# Fitting a minibinder to succinate–CoA ligase

How can a small protein cover exposed hydrophobic side chains while also satisfying the charges and backbone groups around them? That is the problem posed by this site, built mostly of loops and helices, on succinate–CoA ligase from Actinomycetota.

Target sequence, possibly a single domain: MDQAERDELTGIYRDARMIAVVGASADPAKAAHQIPLYLQQQGYRIRPVNPRGGELFGEPVATTLSEVAGPVDVVDVFRPAAEAAGIARQAVAIGAKVLWLQLGIADDEARRIAEEAGLTVVMDRCMLAVHRELGLGPLRAAA

Starting minibinder, 74 residues: DDDDYDSEDDYDNMFVRRFARRLRRKMRQHGVSDPGNIDALVDRLFDPRERRQYREWEEVFRDSFRRRMLRYLQ

Computed backbone of the complex, before any changes:
Amino acid sequence: MDQAERDELTGIYRDARMIAVVGASADPAKAAHQIPLYLQQQGYRIRPVNPRGGELFGEPVATTLSEVAGPVDVVDVFRPAAEAAGIARQAVAIGAKVLWLQLGIADDEARRIAEEAGLTVVMDRCMLAVHRELGLGPLRAAA
Amino acid sequence: DDDDYDSEDDYDNMFVRRFARRLRRKMRQHGVSDPGNIDALVDRLFDPRERRQYREWEEVFRDSFRRRMLRYLQ
């Protein structure tokens, strides 16, 4: 990871407070559970999104991204690449700042949609692994 | 289908299966028949992007990832 990429990614984590997690899982053995839990433990507010609804991480689960209350900084995606463009349109519509497609997920159309609307796009990276690689530690106590 | 979150091809399983298939294919291409040490094979046979993907995924699951890979490689 070069210095420019490190600086950009560090800025994303430093500026973010609320992360919507599209495809969040109730199964504690799954990455789509463990990664949002890690980010919550680092101080980020997690808004889980899953059509099944319910409650995760002490938060109500939104059935669609448009139902997430409050401003969203990062849309973190655990869905197949074929769904990524539709999710990008929703992220744009709610005014998110970053579209993050998790490790193994990349889609050029989703990237184009989001970037043309001014979002920063990260693809094929794990938010937990990158956070640890950057050595950032938890967010400071709420400002 | 909107309910695919809990299907047998969910995000986690797709990843482990994809990595195992890629490694098996590269092993065949290089005449390797014994999976032995997966980490060494990844270092030898995967390109830099594939190695990064493997290491990031391993960071999430740590101890269990290599065991899951081995099950799919046999």

All structures and outcomes here are model predictions, so experiments might show something different. Each step makes substitutions in the reference, the best design so far, and is compared with it.

## Gln53Lys and Val60Thr

Is binding lost with Gln53Lys and Val60Thr?

Yes, predicted binding declines sharply. In the reference, Gln53 hydrogen-bonds to target Asp124, and Val60 rests against target Ala31 and Ile35. The variant cannot be placed reliably, so its contacts are unknown. Either disturbing that bond or putting a hydroxyl into a hydrophobic contact could be responsible.

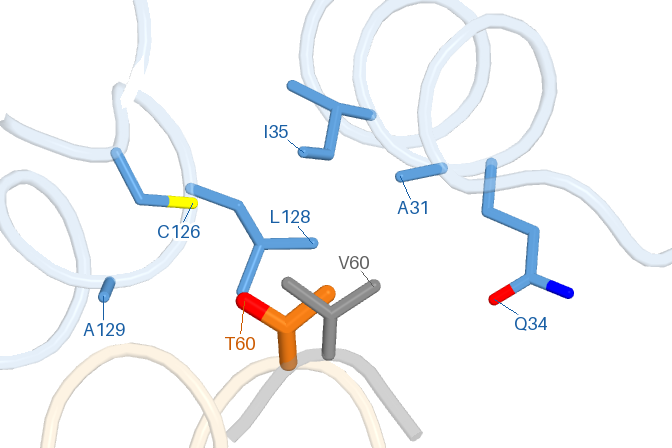
Val60Thr, with the old side chain gray, the new one orange, and target residues including Ala31 and Ile35 blue. Dashes in these pictures mark polar contacts in a single prediction; some don't hold up in repeat predictions, and the text doesn't count them.

## Glu56Tyr

What does Glu56Tyr do to target engagement?

It probably weakens it greatly. Glu56, in binder helix 3, forms a salt bridge with target Arg125 and a hydrogen bond to the backbone of target Cys126. No dependable pose emerges with tyrosine, whose bulky, neutral ring presumably cannot replace the carboxylate.

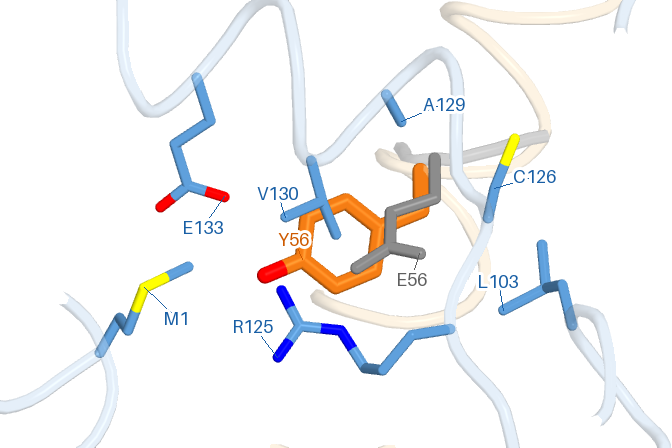
Glu56Tyr laid onto the earlier pose, near target Leu103, Arg125 and Cys126.

## Phe61Leu and Met69Leu

Phe61Leu with Met69Leu: good idea or bad for binding?

Good idea: predicted affinity rises, and this becomes the reference. Phe61 lies against target Lys30, Ala31 and Gln34, which Leu61 only grazes. Binder position 69 has no lasting contact either way, while binder Tyr11 gains one with target Gln102. A smaller residue at 61 may let the binder settle better, but neither substitution is tested alone.

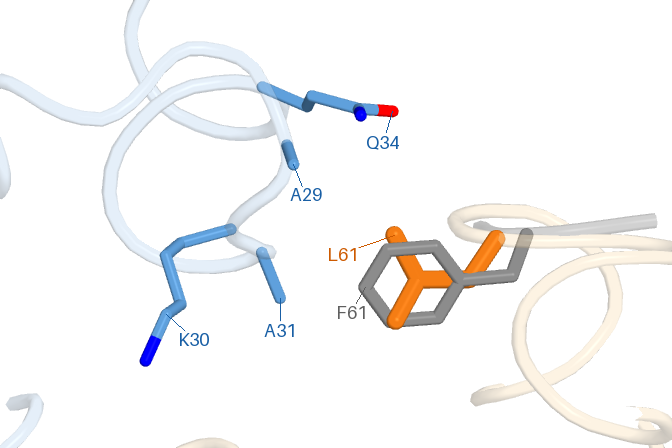
Phe61Leu beside target Ala29, Lys30, Ala31 and Gln34.

## Tyr5Phe and Ser7Ala

Does binding suffer with Tyr5Phe and Ser7Ala?

No, it is predicted to be preserved, and the reference stays. In the binder's opening loop, Phe5 keeps tyrosine's contacts with target Asn50, Pro51 and Arg79 but loses Gly23. Ala7 gives up a faint touch on target Lys30. Neither hydroxyl appears important.

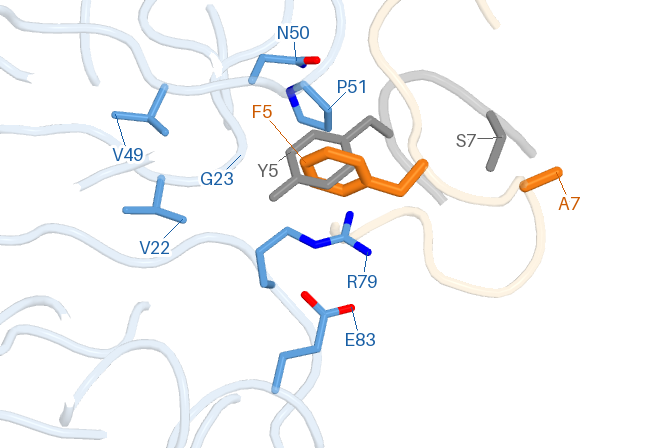
Tyr5Phe and Ser7Ala with target Gly23, Asn50, Pro51 and Arg79.

## Asp6His

What should Asp6His mean for engagement?

Probably no real change, so the reference stands. Asp6 hydrogen-bonds to target Ser25, whereas histidine finds no stable partner. A bond from a presumably mobile loop may be worth little when water can replace it.

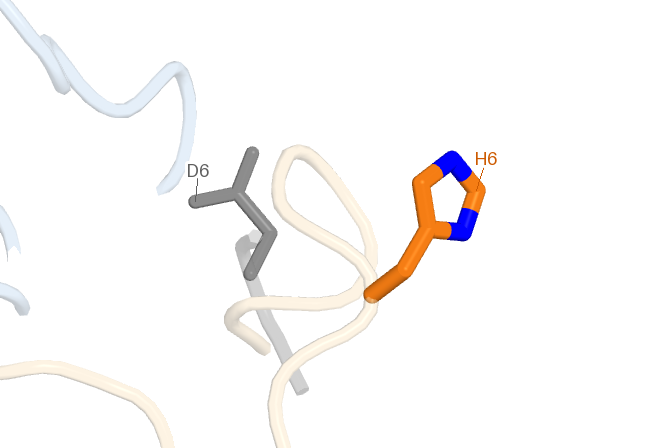
Asp6His, with the old binder laid onto the new pose.

## Asp10Thr and Arg49Ile

Are Asp10Thr and Arg49Ile a good or bad idea?

A bad one; modelled binding drops. Asp10 forms a salt bridge with target Lys30, which threonine hardly reaches. Arg49 only brushes target Asp124, and isoleucine loses even that. The missing salt bridge is the likelier cause, though the pairing leaves this open.

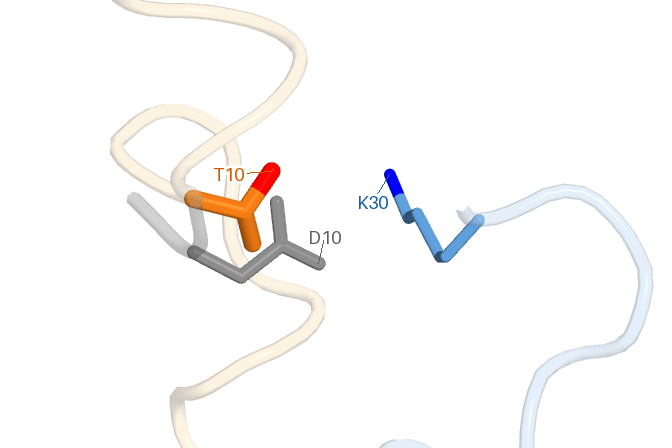
Asp10Thr beside target Lys30.

## Asp1Glu

Is binding lost with Asp1Glu?

No, computed binding is about the same, and the reference is kept. Neither acid holds on to the target from the binder's N-terminus, so the extra methylene seems immaterial.

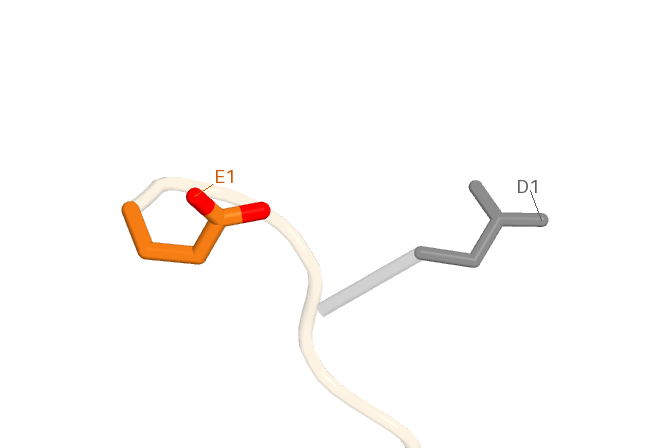
Asp1Glu, with the old binder superimposed on the new pose.

## Phe15Ile and Glu56Trp

How does engagement respond to Phe15Ile and Glu56Trp?

It is expected to be far weaker. Ile15 keeps phenylalanine's contact with target Leu103 but loses Gly104. Trp56 leans on target Ala129 and Arg132, without glutamate's bonds to Arg125 and Cys126. The pose shifts, and target Asp124 trades its hydrogen bond with binder Gln53 for a salt bridge with binder Arg18. Given the Glu56Tyr result, losing the glutamate plausibly explains much of the decline.

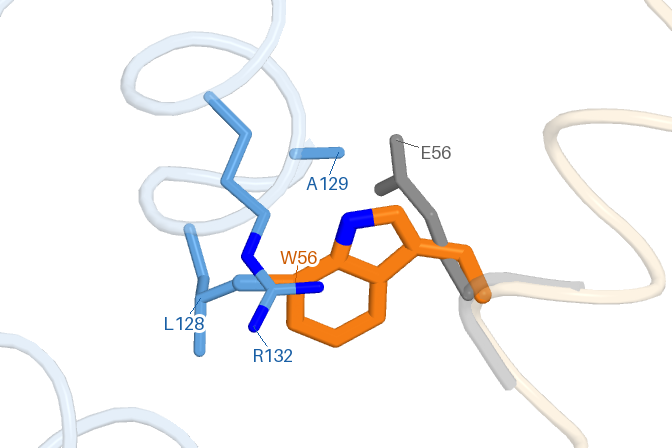
Glu56Trp near target Leu128, Ala129 and Arg132, with the old binder laid onto the new pose.

## Asp10Trp and Met14Tyr

Asp10Trp plus Met14Tyr: good move or bad?

Bad; predicted binding drops steeply. Trp10 leaves the salt bridge with target Lys30 behind and lies against Phe78, Arg79 and Pro80 instead. Met14 touches that same proline in the reference, but Tyr14 merely skims target Gly104. The new aromatic contacts apparently cannot repay these losses.

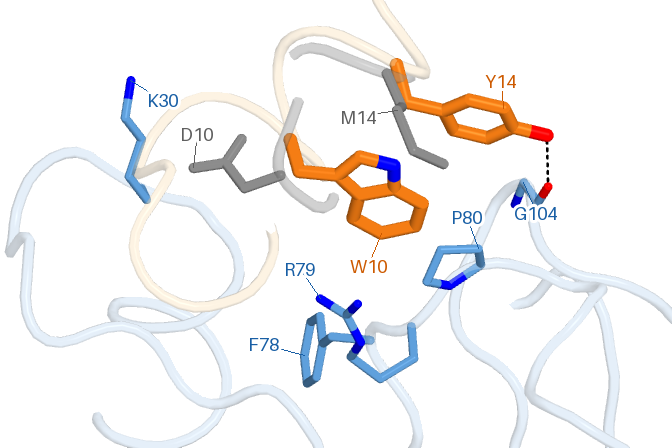
Asp10Trp and Met14Tyr with target Lys30, Phe78, Arg79, Pro80 and Gly104.

## Arg62Gly and Leu70Arg

Do Arg62Gly and Leu70Arg cost any binding?

No, predicted binding improves, and both enter the reference. Binder Arg62 sits in a loop near the like charge of target Arg132. Gly62 makes no persistent contact, nor does either residue at 70, but binder Glu59 now nestles against target Leu128 and Arg132. Relief of repulsion is a reasonable explanation, although Leu70Arg may also contribute.

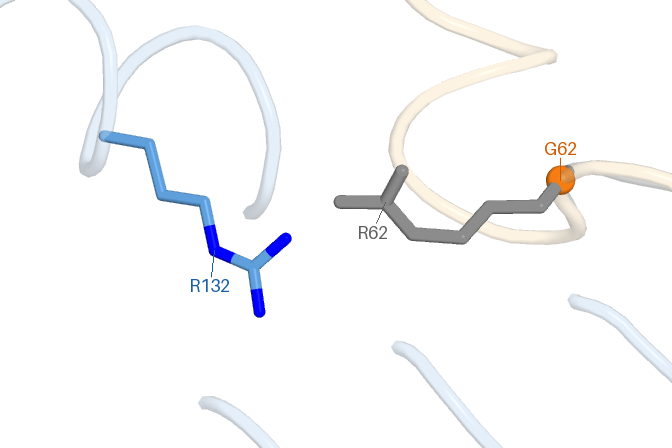
Arg62Gly beside target Arg132.

## Arg52Lys

What is the consequence of Arg52Lys in the binder?

Probably much weaker engagement. Binder Arg52 holds target Asp124 through a salt bridge and a hydrogen bond to its backbone, whereas lysine pairs with target Glu133. Binder Glu56 loses its bonds to target Arg125 and Cys126, and binder Asp6 loses its salt bridge with the target's own Arg52. Charge alone seems insufficient: arginine's broad guanidinium group may organize the surrounding network.

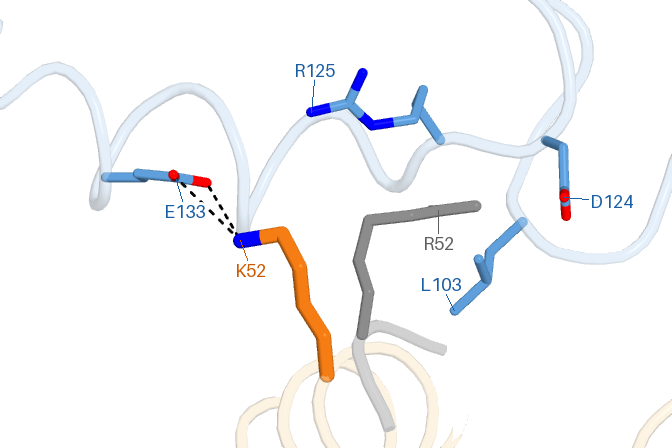
Arg52Lys with target Leu103, Asp124, Arg125 and Glu133.

## Trp57Met

Is Trp57Met a good or bad idea for binding?

A good one; computed affinity rises, making this the reference. Tryptophan touches target Ala31 and Leu103. Methionine keeps only Leu103, while binder Leu61 closes onto Ala31. Hydrogen bonds from binder Arg18 to target Gly104 and from the binder's Glu59 backbone to target Arg132 disappear. The contacts do not clearly explain the gain, though a slimmer, flexible side chain may fit more easily.

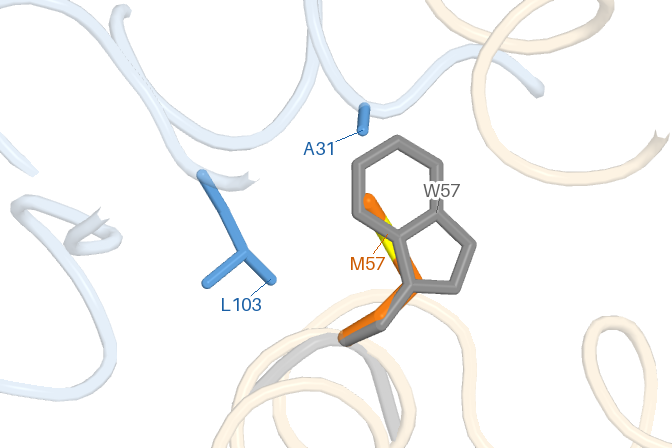
Trp57Met beside target Ala31 and Leu103.

## Asp6Phe and Val60Tyr

Is binding lost with Asp6Phe and Val60Tyr?

Yes, a large decline is predicted. Phe6 exchanges polar bonds with target Ser25 and Arg52 for packing against target Asn50 and Arg52. Tyr60 adds hydrogen bonds to target Ala31 and Gln34 but loses valine's contact with Leu128, and binder Asp12, Met14 and Glu56 also shed contacts. Since position 6 tolerates histidine in an earlier reference, crowding by Tyr60 is the stronger suspect.

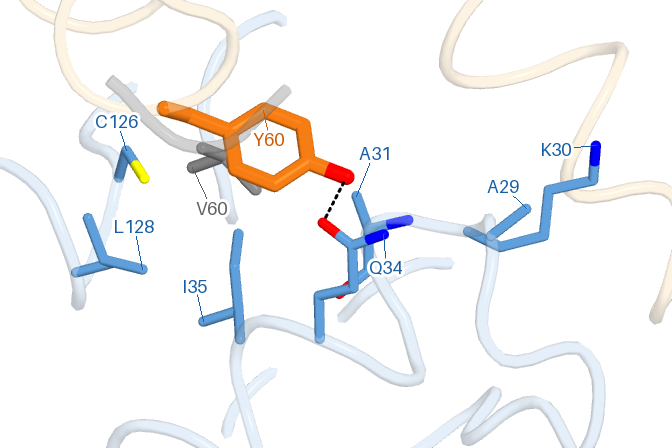
Val60Tyr with target Ala31, Gln34, Ile35 and Leu128.

## Asp1Ala and Arg55Leu

What happens to engagement with Asp1Ala and Arg55Leu?

Probably little, and neither is carried forward. These positions lack consistent target contacts before and after, which may be why removing their charges goes unnoticed.

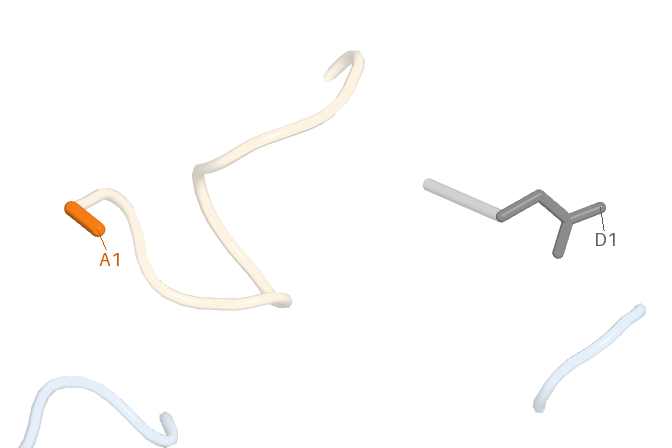
Asp1Ala, with the old binder laid onto the new pose.

## Asp2Asn and Phe15His

Asp2Asn with Phe15His: good idea or bad?

Bad idea; expected binding drops. Binder position 2 stays off the interface. His15 remains against target Leu103 and hydrogen-bonds to its backbone, but loses phenylalanine's contact with Gly104. Binder Asp12 and Met14 also let go of target Ala32 and Pro80, respectively. This patch may prefer a larger, nonpolar ring.

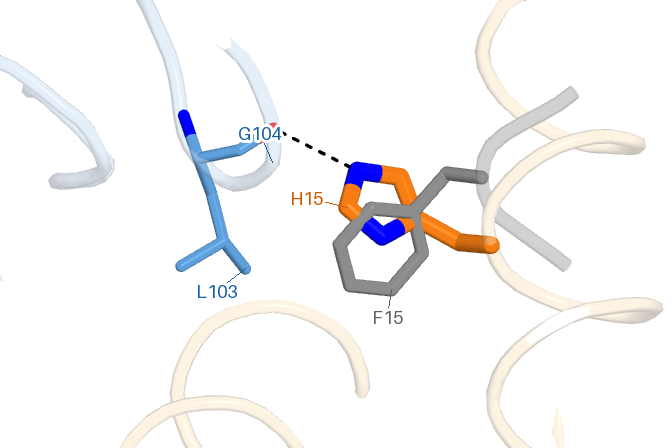
Phe15His beside target Leu103 and Gly104.

## Tyr5Met and Met14Arg

Does binding fall with Tyr5Met and Met14Arg?

No, it is predicted to hold steady, leaving the reference unchanged. Met5 loses tyrosine's contacts with target Gly23, Asn50, Pro51 and Arg79. Arg14 stays against target Pro80 and adds a hydrogen bond to the Phe78 backbone, despite the like charge of nearby target Arg79. The effects may be small or may cancel.

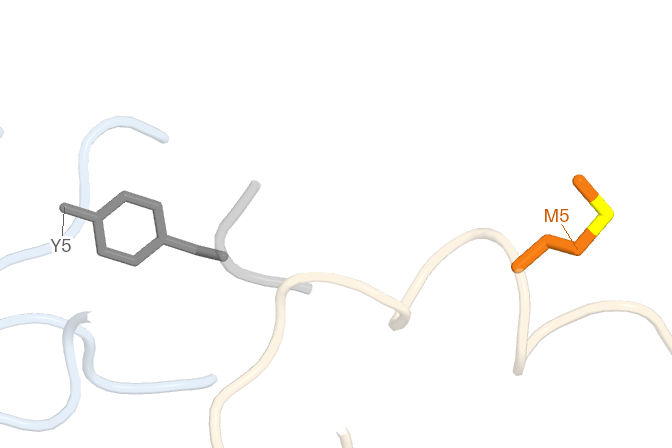
Tyr5Met, with the old binder superimposed on the new pose.

## The resulting design

Which design comes out on top?

It carries Trp57Met, Phe61Leu, Arg62Gly, Met69Leu and Leu70Arg. Its predicted binding is far better than the starting design's, and its interface is modelled with confidence.

Final sequence: DDDDYDSEDDYDNMFVRRFARRLRRKMRQHGVSDPGNIDALVDRLFDPRERRQYREMEEVLGDSFRRRLRRYLQ

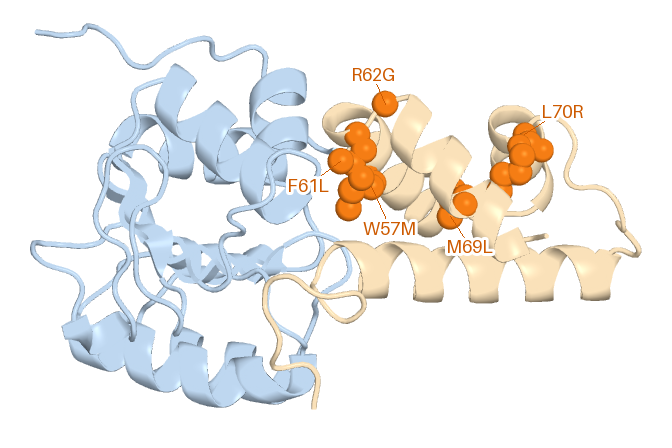
The whole final complex, with the target pale blue, the binder pale orange and side chains that differ from the start as orange spheres.

## What does this target want from a binder?

Above all, the predictions favor a precise polar network on binder helix 3: arginine at 52 for target Asp124, and glutamate at 56 for target Arg125 and the Cys126 backbone. Binder Gln53 and Glu59 extend it, meeting target Asp124 and Arg132, respectively.

Beside that network, they favor moderately sized hydrophobic side chains, with binder Met57 against target Leu103 and binder Val60 and Leu61 around target Ala31. Of these, only Met57 is tested alone.

Nearer the N-terminus, paired substitutions suggest keeping an acid at 10 for target Lys30 and phenylalanine at 15 for target Leu103 and Gly104. Binder Tyr11 and Asp12 hydrogen-bond to the target backbone but are never varied. Positions 1, 5, 7 and 55 appear tolerant.

The predictions argue against lysine at 52 and aromatic rings at 56. Less certainly, they discourage polar or bulky residues at 60 and a positive charge at 62, near target Arg132. Added bulk or a new hydrogen bond is no assurance of stronger predicted binding when neighboring contacts are lost along the way.